The binder covered a patch of Legionella IMP dehydrogenase where the face of a helix met neighboring loops and part of a strand. Valine and leucine gave the helix a small hydrophobic area, bordered by polar and charged side chains, while the loops presented threonine, tyrosine and more charged groups.

Target sequence: MEIKEAMTENPTYCHPDSTLRELAKVMKSLDTGVIPIGDGEKLHGIVTDRDITLSLAEEAHPDQTKARDIMHKGVYYCYEEDTIEKAAQDMSKLQVRRLIVLDNEKNKKMVGILSIGDIARATHDKQTCGKVINQVSEERQSAH

Starting nanobody (VHH): EVQLVESGGGLVQAGGSLRLSCVASGISISSDQVAWYRQPPGNERDWVATIVSKAKLYADSVKGRFTVSRDNAKNTLYLQMNSLEPEDTATYYCWDHRNNIWGQGTLVTVSS

Predicted structure:
């Protein structure tokens, strides 16, 4: 199964100058916990609802703090014609729960996002999904 | 064929107002993320405003002065620009995220 068959297509993204309040409104409106950050030409990073929550706990001003101030710049990529099995291996190796999906290496156009949940729904392979979920969950707890 | 066409640009004095339109044809933008960008002369394209579902997002430089809106029945994105300043001089472009399509642009010149 190719990644393009399992991915979330055409993810909404926000400009790096978007405020935390604006990002939260978009997350609520789209019922998503992750927003890619970029403009019409480049992806710059991602922001999660956890990132916003932690920033507010550190007393960030929701109308003055920008996506670029809190986003994760080191996003990891895969290509839409790659297999979901390769993507699961990459998530495990990189200790990430999501990959940004590009059309191909030449164009590097963002066409989707692939999550552990997307893989689980597409494969029905509990053993493959269980390995990725366990490794990512353990690393999150350790990274505190 | 799919295209976005901006209009409403022109020459205006500082403090004045303009309303830009972006009409989509060949696609529906009613549920899309759509945005306005601008390119000042000799500079890179800057983000101005975005509509995502019910949320409206603005660059700091235009907050309180510009209002983005969408008329789904007319398949049209709008930008109401008030209290224009010479720094707002640029070619304004609309952009549809879903299809990654830009319009041709409409020039706004704000004289002092």
């Amino acid at each position: 199964m190719e990644i393009k068959e399992a991915m979330t297509e055409n993810p909404t993204y926000c400009h790096p100058d978007s405020t935390l309040r604006e990002l939260a409104k978009v997350m609520k409106s789209l019922d998503t916990g992750v927003i890619p950050i970029g403009d019409g030409e480049k992806l710059h990073g991602i922001v999660t609802d956890r990132d916003i929550t932690l920033s507010l706990a550190e007393e960030a001003h929701p109308d003055q703090t920008k996506a670029r101030d809190i986003m994760h710049k080191g996003v990891y990529y895969c290509y839409e014609e790659d297999t979901i099995e390769k993507a699961a291996q990459d998530m495990s190796k990189l200790q990430v729960r999501r990959l940004i999906v590009l059309d191909n290496e030449k164009n590097k156009k963002m066409v989707g996002i692939l999550s552990i949940g997307d893989i689980a729904r597409a494969t029905h392979d509990k053993q493959t999904c269980g390995k990725v979920i366990n490794q990512v969950s353990e690393e999150r707890q350790s990274a505190h | 064929e799919v295209q976005l066409v901006e209009s409403g640009g022109g020459l205006v004095q500082a403090g004045g107002s303009l309303r830009l339109s972006c009409v989509a044809s060949g696609i529906s933008i009613s549920s899309d993320q759509v945005a306005w960008y601008r390119q000042p002369p000799g500079n890179e394209r800057d983000w101005v405003a975005t509509i995502v579902s019910k949320a409206k997002l603005y660059a700091d430089s235009v907050k309180g002065r510009f209002t983005v809106s969408r008329d789904n029945a007319k398949n049209t994105l709008y930008l109401q620009m008030n209290s224009l300043e010479p720094e707002d001089t640029a070619t304004y472009y609309c952009w549809d995220h879903r299809n990654n399509i830009w319009g041709q642009g409409t020039l706004v010149t704000v004289s002092s």

Numbering runs sequentially along each chain and follows no antibody scheme. All structures were computed, and the effect of each swap was inferred from the modelled interface rather than measured. Each trial altered the best design so far, called the incumbent.

## Trial 1: V52P and S53K

Swapping V52P and S53K into the binder's CDR2 loop was expected to hurt. Neither the starting design nor the variant could be placed reliably on the target, so contacts offered no explanation. The starting design remained the incumbent.

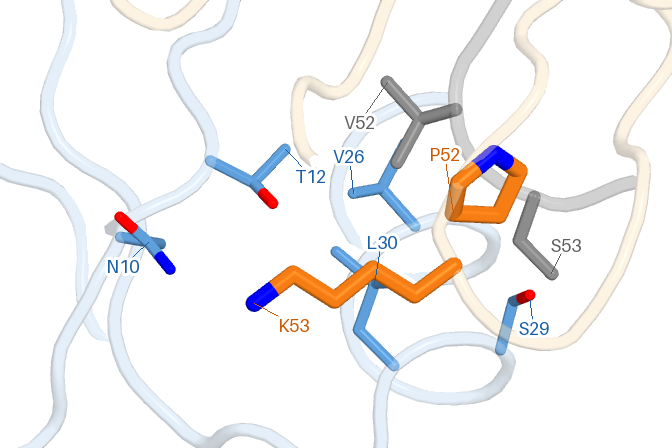
V52P and S53K, with old side chains in gray, new ones in orange, and target residues including T12, V26, S29 and L30 in blue. Dashes in these pictures mark polar contacts in a single prediction; a bond that most other predictions lack is treated as absent in the text.

## Trial 2: A55K and N100F

A55K in CDR2 and N100F in CDR3 together gave a predicted loss. The binder's position was again too uncertain to suggest a cause, and both swaps were dropped.

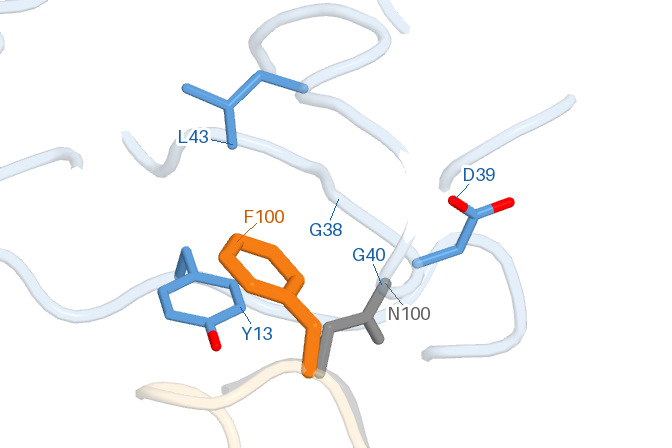
N100F near target Y13, D39 and G40, with the old binder laid onto the new pose.

## Trial 3: N100R

With N100R alone, the nanobody was expected to be a stronger binder. It now settled into a credible pose, in which R100 hydrogen-bonded to target N10. Arginine's long side chain may have brought a donor within reach of this polar loop, although the old asparagine had no reliable contacts for comparison. The variant became the incumbent.

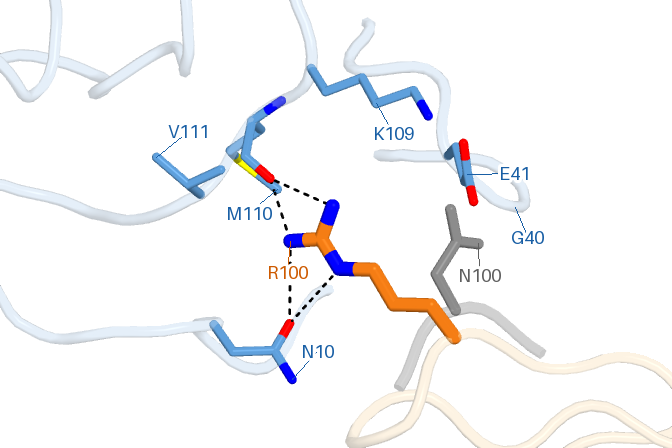
N100R among target N10, E41, K109 and M110.

## Trial 4: A55V

The CDR2 swap A55V brought a predicted gain. Alanine had only grazed K25 and V26 on the target helix, whereas valine packed against both, and binder H97 also came to rest on target N10. The added methyl groups probably filled space beside the target valine and the hydrocarbon stem of the lysine. V55 was kept.

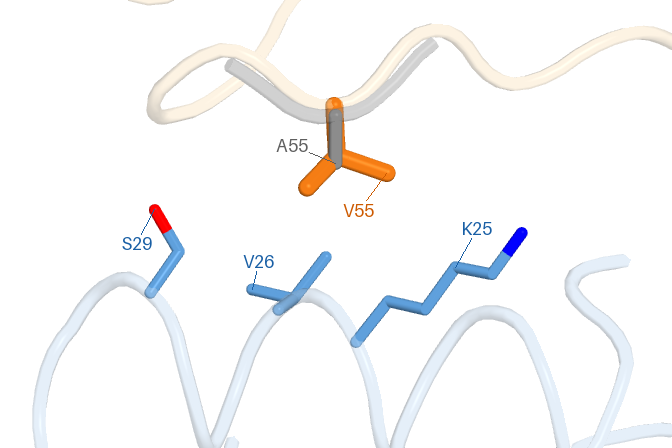
A55V beside target K25, V26 and S29.

## Trial 5: L57H and W95K

Combining L57H in CDR2 with W95K in CDR3 was expected to hurt badly. In the incumbent, L57 lay against target E22 and W95 against target E41, but the variant had no dependable pose. Histidine and lysine might seem natural partners for glutamates, yet the packing of the original side chains may have mattered more. Neither swap could be blamed separately, and both were discarded.

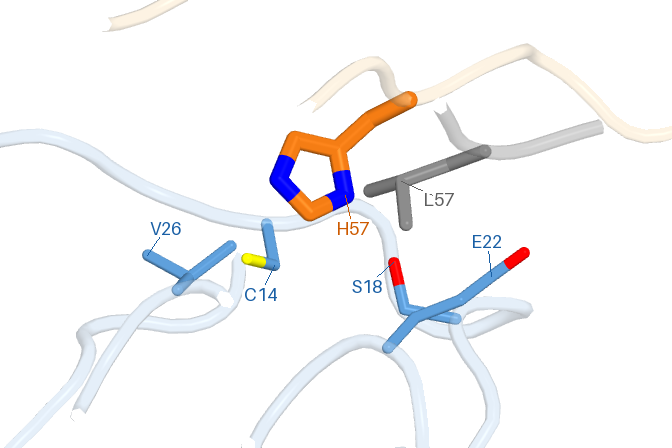
L57H near target C14, S18, E22 and V26.

## Trial 6: V55I and R98F

V55I with R98F produced a large predicted loss. V55 had packed against target K25 and V26, and binder R98 had formed a backbone hydrogen bond with target N10. Afterward the binder could no longer be placed with confidence. Crowding at the helix or an aromatic ring beside a polar loop could have been responsible. The incumbent stood.

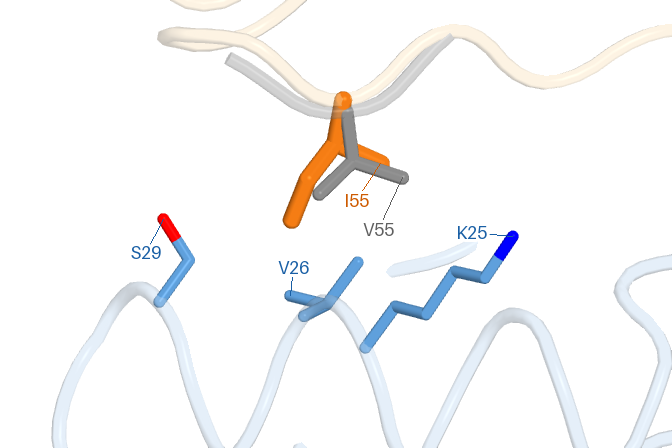
V55I beside target K25, V26 and S29, with the variant laid onto the earlier design's pose.

## Trial 7: V52I and S53Q

The neighboring CDR2 swaps V52I and S53Q were expected to help. Isoleucine kept valine's contacts with target T12 and V26 and extended to L30. Glutamine preserved serine's hydrogen bond to target S29 while also leaning on L30. Elsewhere, binder Y58 gained a backbone hydrogen bond to target E22, and binder R100 no longer sat close to the like charge of target K109.

Fuller coverage of the helix's hydrophobic area was a plausible cause, though the credit belonged to the pair. Both were carried forward.

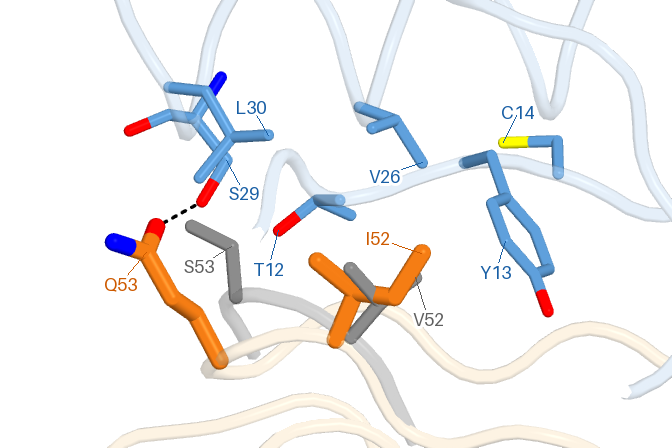
V52I and S53Q facing target T12, V26, S29 and L30.

## Trial 8: L57T

L57T left predicted binding about the same. Leucine had touched target E22 and V26, while the shorter threonine reached only E22, and binder R100 again approached target K109. The contact between binder position 57 and target V26 therefore seemed dispensable. With nothing gained, the incumbent retained leucine.

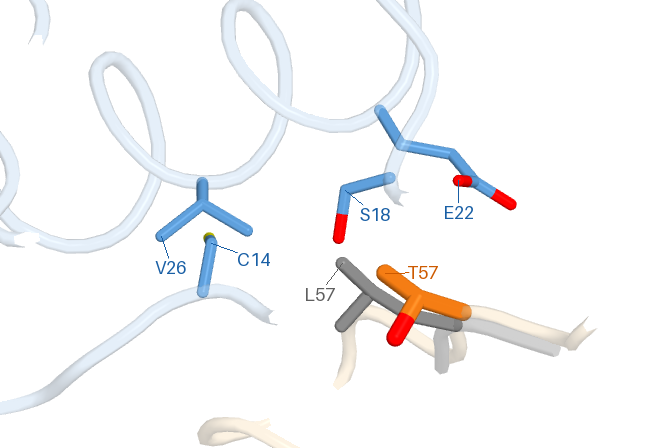
L57T beside target C14, S18, E22 and V26.

## Trial 9: L57T and R98K

Pairing L57T with R98K was expected to make little difference. Threonine again held target E22 and gave up V26. Lysine merely brushed target N10, where R98 had made a backbone hydrogen bond, suggesting that this bond contributed little. Neither swap was adopted.

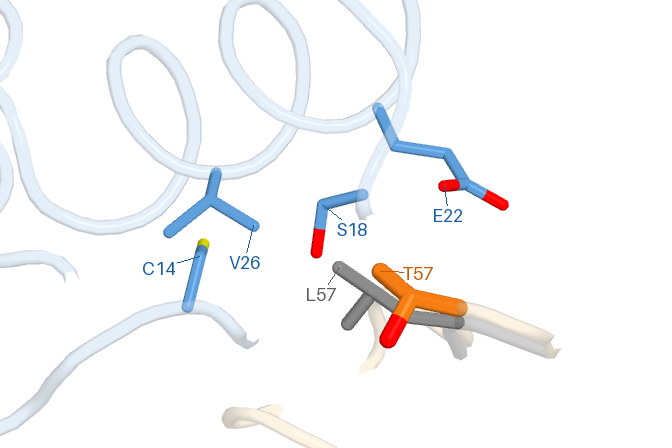
L57T in the paired variant, near target E22 and V26.

## Trial 10: V34L and H97P

A predicted gain followed V34L in CDR1 and H97P in CDR3. Binder position 34 made no steady target contact with either side chain. Proline kept histidine's packing against target Y13 but gave up its hydrogen bond to the backbone of target P11. Around them, binder Q33 settled against target T12, binder W95 hydrogen-bonded to target Y13, and binder W102 met target G40, while binder R100 lost a hydrogen bond to the backbone of target M110.

Proline may have stiffened CDR3 in a useful shape, or leucine may have adjusted the nanobody's internal packing. Both joined the incumbent.

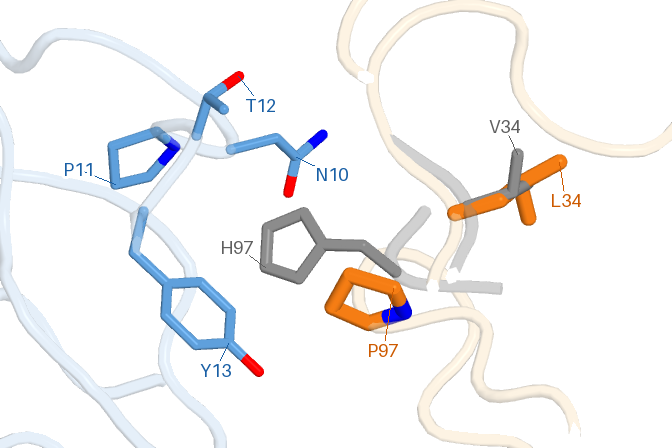
H97P and V34L, with target N10, P11, T12 and Y13.

## Trial 11: Q33F

The CDR1 variant Q33F was expected to be a much weaker binder. Glutamine had rested on target T12 and hydrogen-bonded to the backbone of target Y13. Phenylalanine packed against both but had no polar group to make that bond. Hydrogen bonds from binder Y37 to target D39 and from binder Y58 to target E22 also vanished. The target backbone apparently needed a polar partner here, and the ring may have displaced the binder. Q33 stayed.

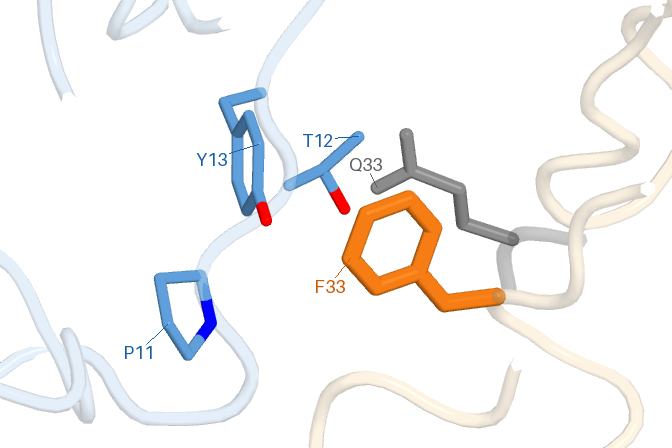
Q33F beside target P11, T12 and Y13.

## Trial 12: R98K and R100Q

Together, R98K and R100Q were predicted to be roughly neutral. R98 had by now only skimmed target N10 and K109, and lysine packed against target P11 instead. R100 had formed a salt bridge with target E41 and lain along K109, whereas glutamine kept just a glancing contact with K109. Either the salt bridge mattered little or the new packing offset its loss. The incumbent kept both arginines.

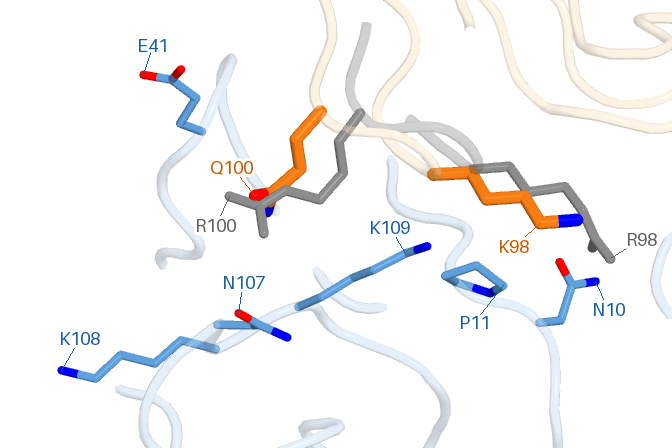
R100Q and R98K among target N10, P11, E41 and K109.

## Trial 13: I52F and P97I

I52F and P97I jointly caused a large predicted loss. I52 had spanned target T12, V26 and L30, but phenylalanine retained only V26. At binder position 97, isoleucine added target T12 to proline's contact with Y13. Binder Q53 came away from target L30, and binder Y58 lost its backbone bond to target E22. A poorly fitting ring, a looser CDR3 or both could have explained the result, and the pair was set aside.

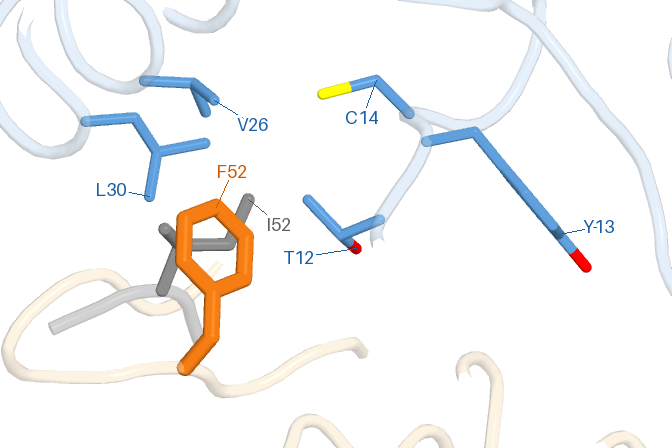
I52F near target T12, V26 and L30.

## Trial 14: I52K

On its own, I52K was expected to hurt severely. Lysine still packed against target T12 and L30, and it added hydrogen bonds to T12 and the backbone of N10, but it left V26. Binder W47 also parted from target D17, binder V55 from target K25, and binder Q53 lost its bond to target S29. New polar contacts apparently could not compensate for placing a charge at this largely hydrophobic site. Isoleucine remained.

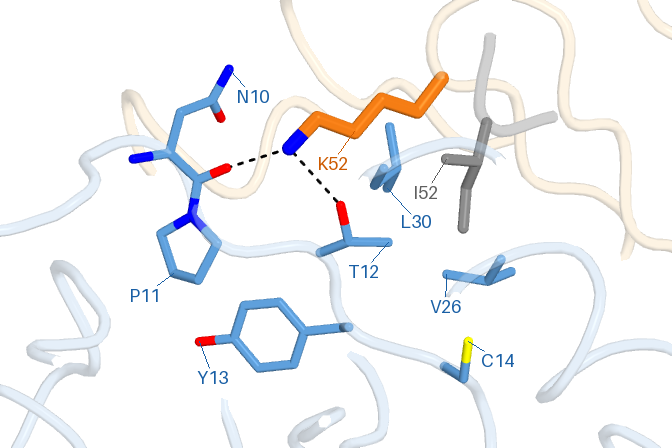
I52K among target N10, T12, V26 and L30.

## Trial 15: V55Y

V55Y was expected to yield a weaker binder. Tyrosine kept valine's contact with target K25 but traded V26 for S29, and the backbone bond between binder Y58 and target E22 disappeared. The ring was probably too large to sit where valine had, and the swap was rejected.

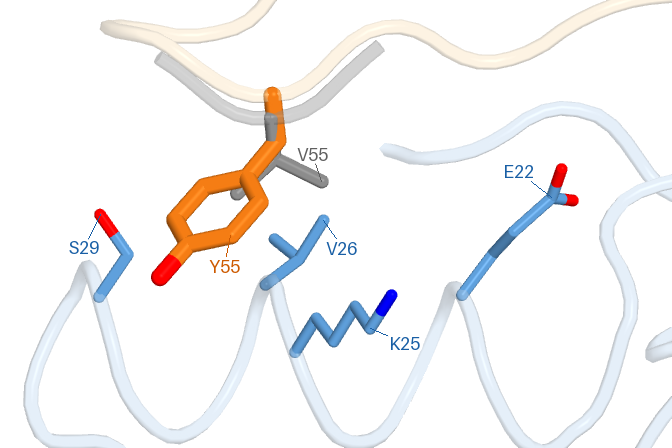
V55Y alongside target E22, K25, V26 and S29.

## Trial 16: Y58F

Predicted binding was essentially unchanged by Y58F. The hydrogen bond to target E22 survived, as it used the binder's backbone and had no need of the tyrosine hydroxyl. The incumbent was retained.

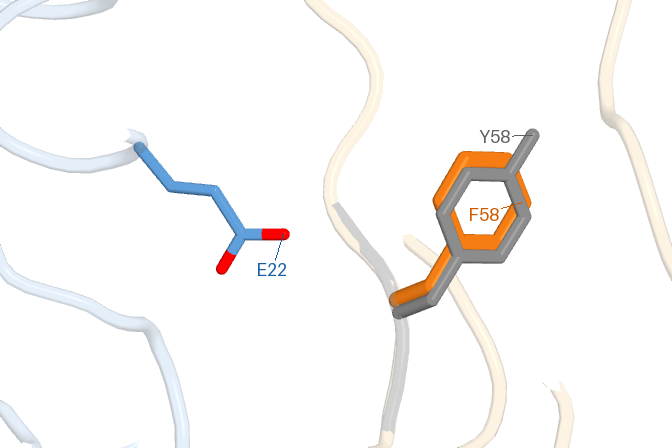
Y58F with target E22.

## Trial 17: Y58K

Y58K was expected neither to help nor to hurt appreciably. The backbone bond to target E22 persisted without the ring, although binder K63 lost its salt bridge to that glutamate. Neither the aromatic side chain nor the salt bridge appeared essential, and Y58 stayed.

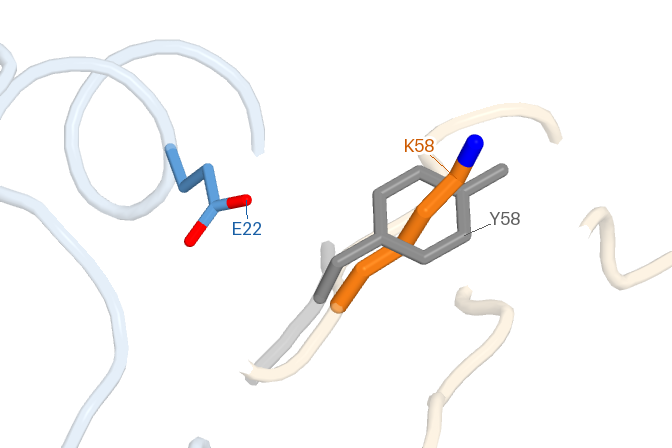
Y58K with target E22.

## Trial 18: I52L and R98H

I52L combined with R98H gave a predicted loss. Leucine touched target T12, V26 and L30, just as isoleucine had. Histidine replaced arginine's faint contacts with packing against target P11 and K109 and a backbone hydrogen bond to K109. However, binder Q33 lost its packing on target T12, and binder Y58 its bond to target E22. Leucine's different branching or histidine's new contacts may have shifted the binder. Neither was kept.

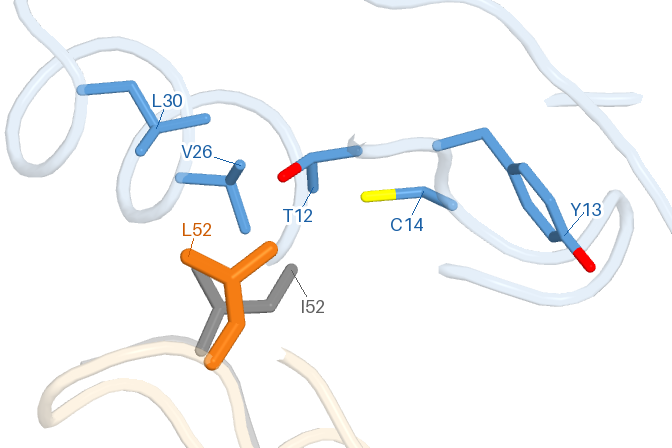
I52L facing target T12, V26 and L30.

## The resulting design

The best design was the incumbent from trial 10, carrying V34L, V52I, S53Q, A55V, H97P and N100R. It had a confidently modelled interface and was expected to be a far stronger binder than the starting nanobody.

Final sequence: EVQLVESGGGLVQAGGSLRLSCVASGISISSDQLAWYRQPPGNERDWVATIIQKVKLYADSVKGRFTVSRDNAKNTLYLQMNSLEPEDTATYYCWDPRNRIWGQGTLVTVSS

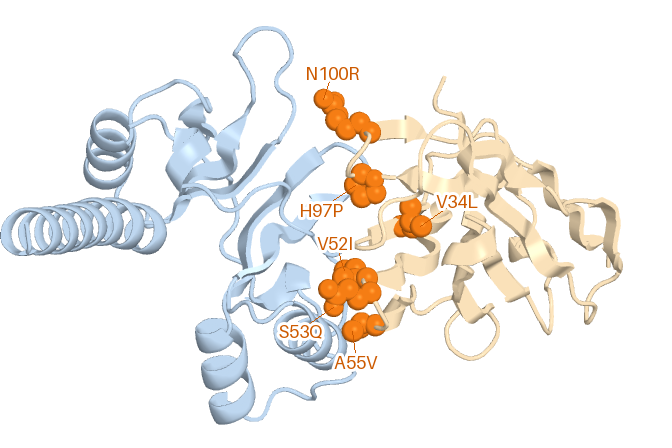
The whole final complex, with the target in pale blue, the binder in pale orange and side chains that differ from the start as orange spheres.

Against the target helix, the predictions favored moderately sized, branched hydrophobic side chains in CDR2: isoleucine at binder position 52, spanning target T12, V26 and L30, and valine at 55, against target K25 and V26. Glutamine suited binder positions 33 and 53, where it combined packing with hydrogen bonds to the target's Y13 backbone and S29, respectively. Proline at 97, resting on target Y13, was favored together with leucine at 34.

Aromatic residues supported the rest of the modelled interface, with binder Y37, W95 and W102 around target D39, G40 and E41, and binder W47 on target H15 and D17. Binder D60 formed a salt bridge with target K66. None of these was tested alone. Binder positions 57, 58, 98 and 100 tolerated some substitutions, although arginine at 100 had brought the first credible pose.

The predictions disfavored lysine at binder position 52 and aromatic rings at 33 and 55, and possibly at 52, where a ring was tried only in a pair. Extra local contacts tended not to help when the binder lost its hold elsewhere, and loss of the backbone bond between binder Y58 and target E22 was a recurring sign of a poorer predicted fit.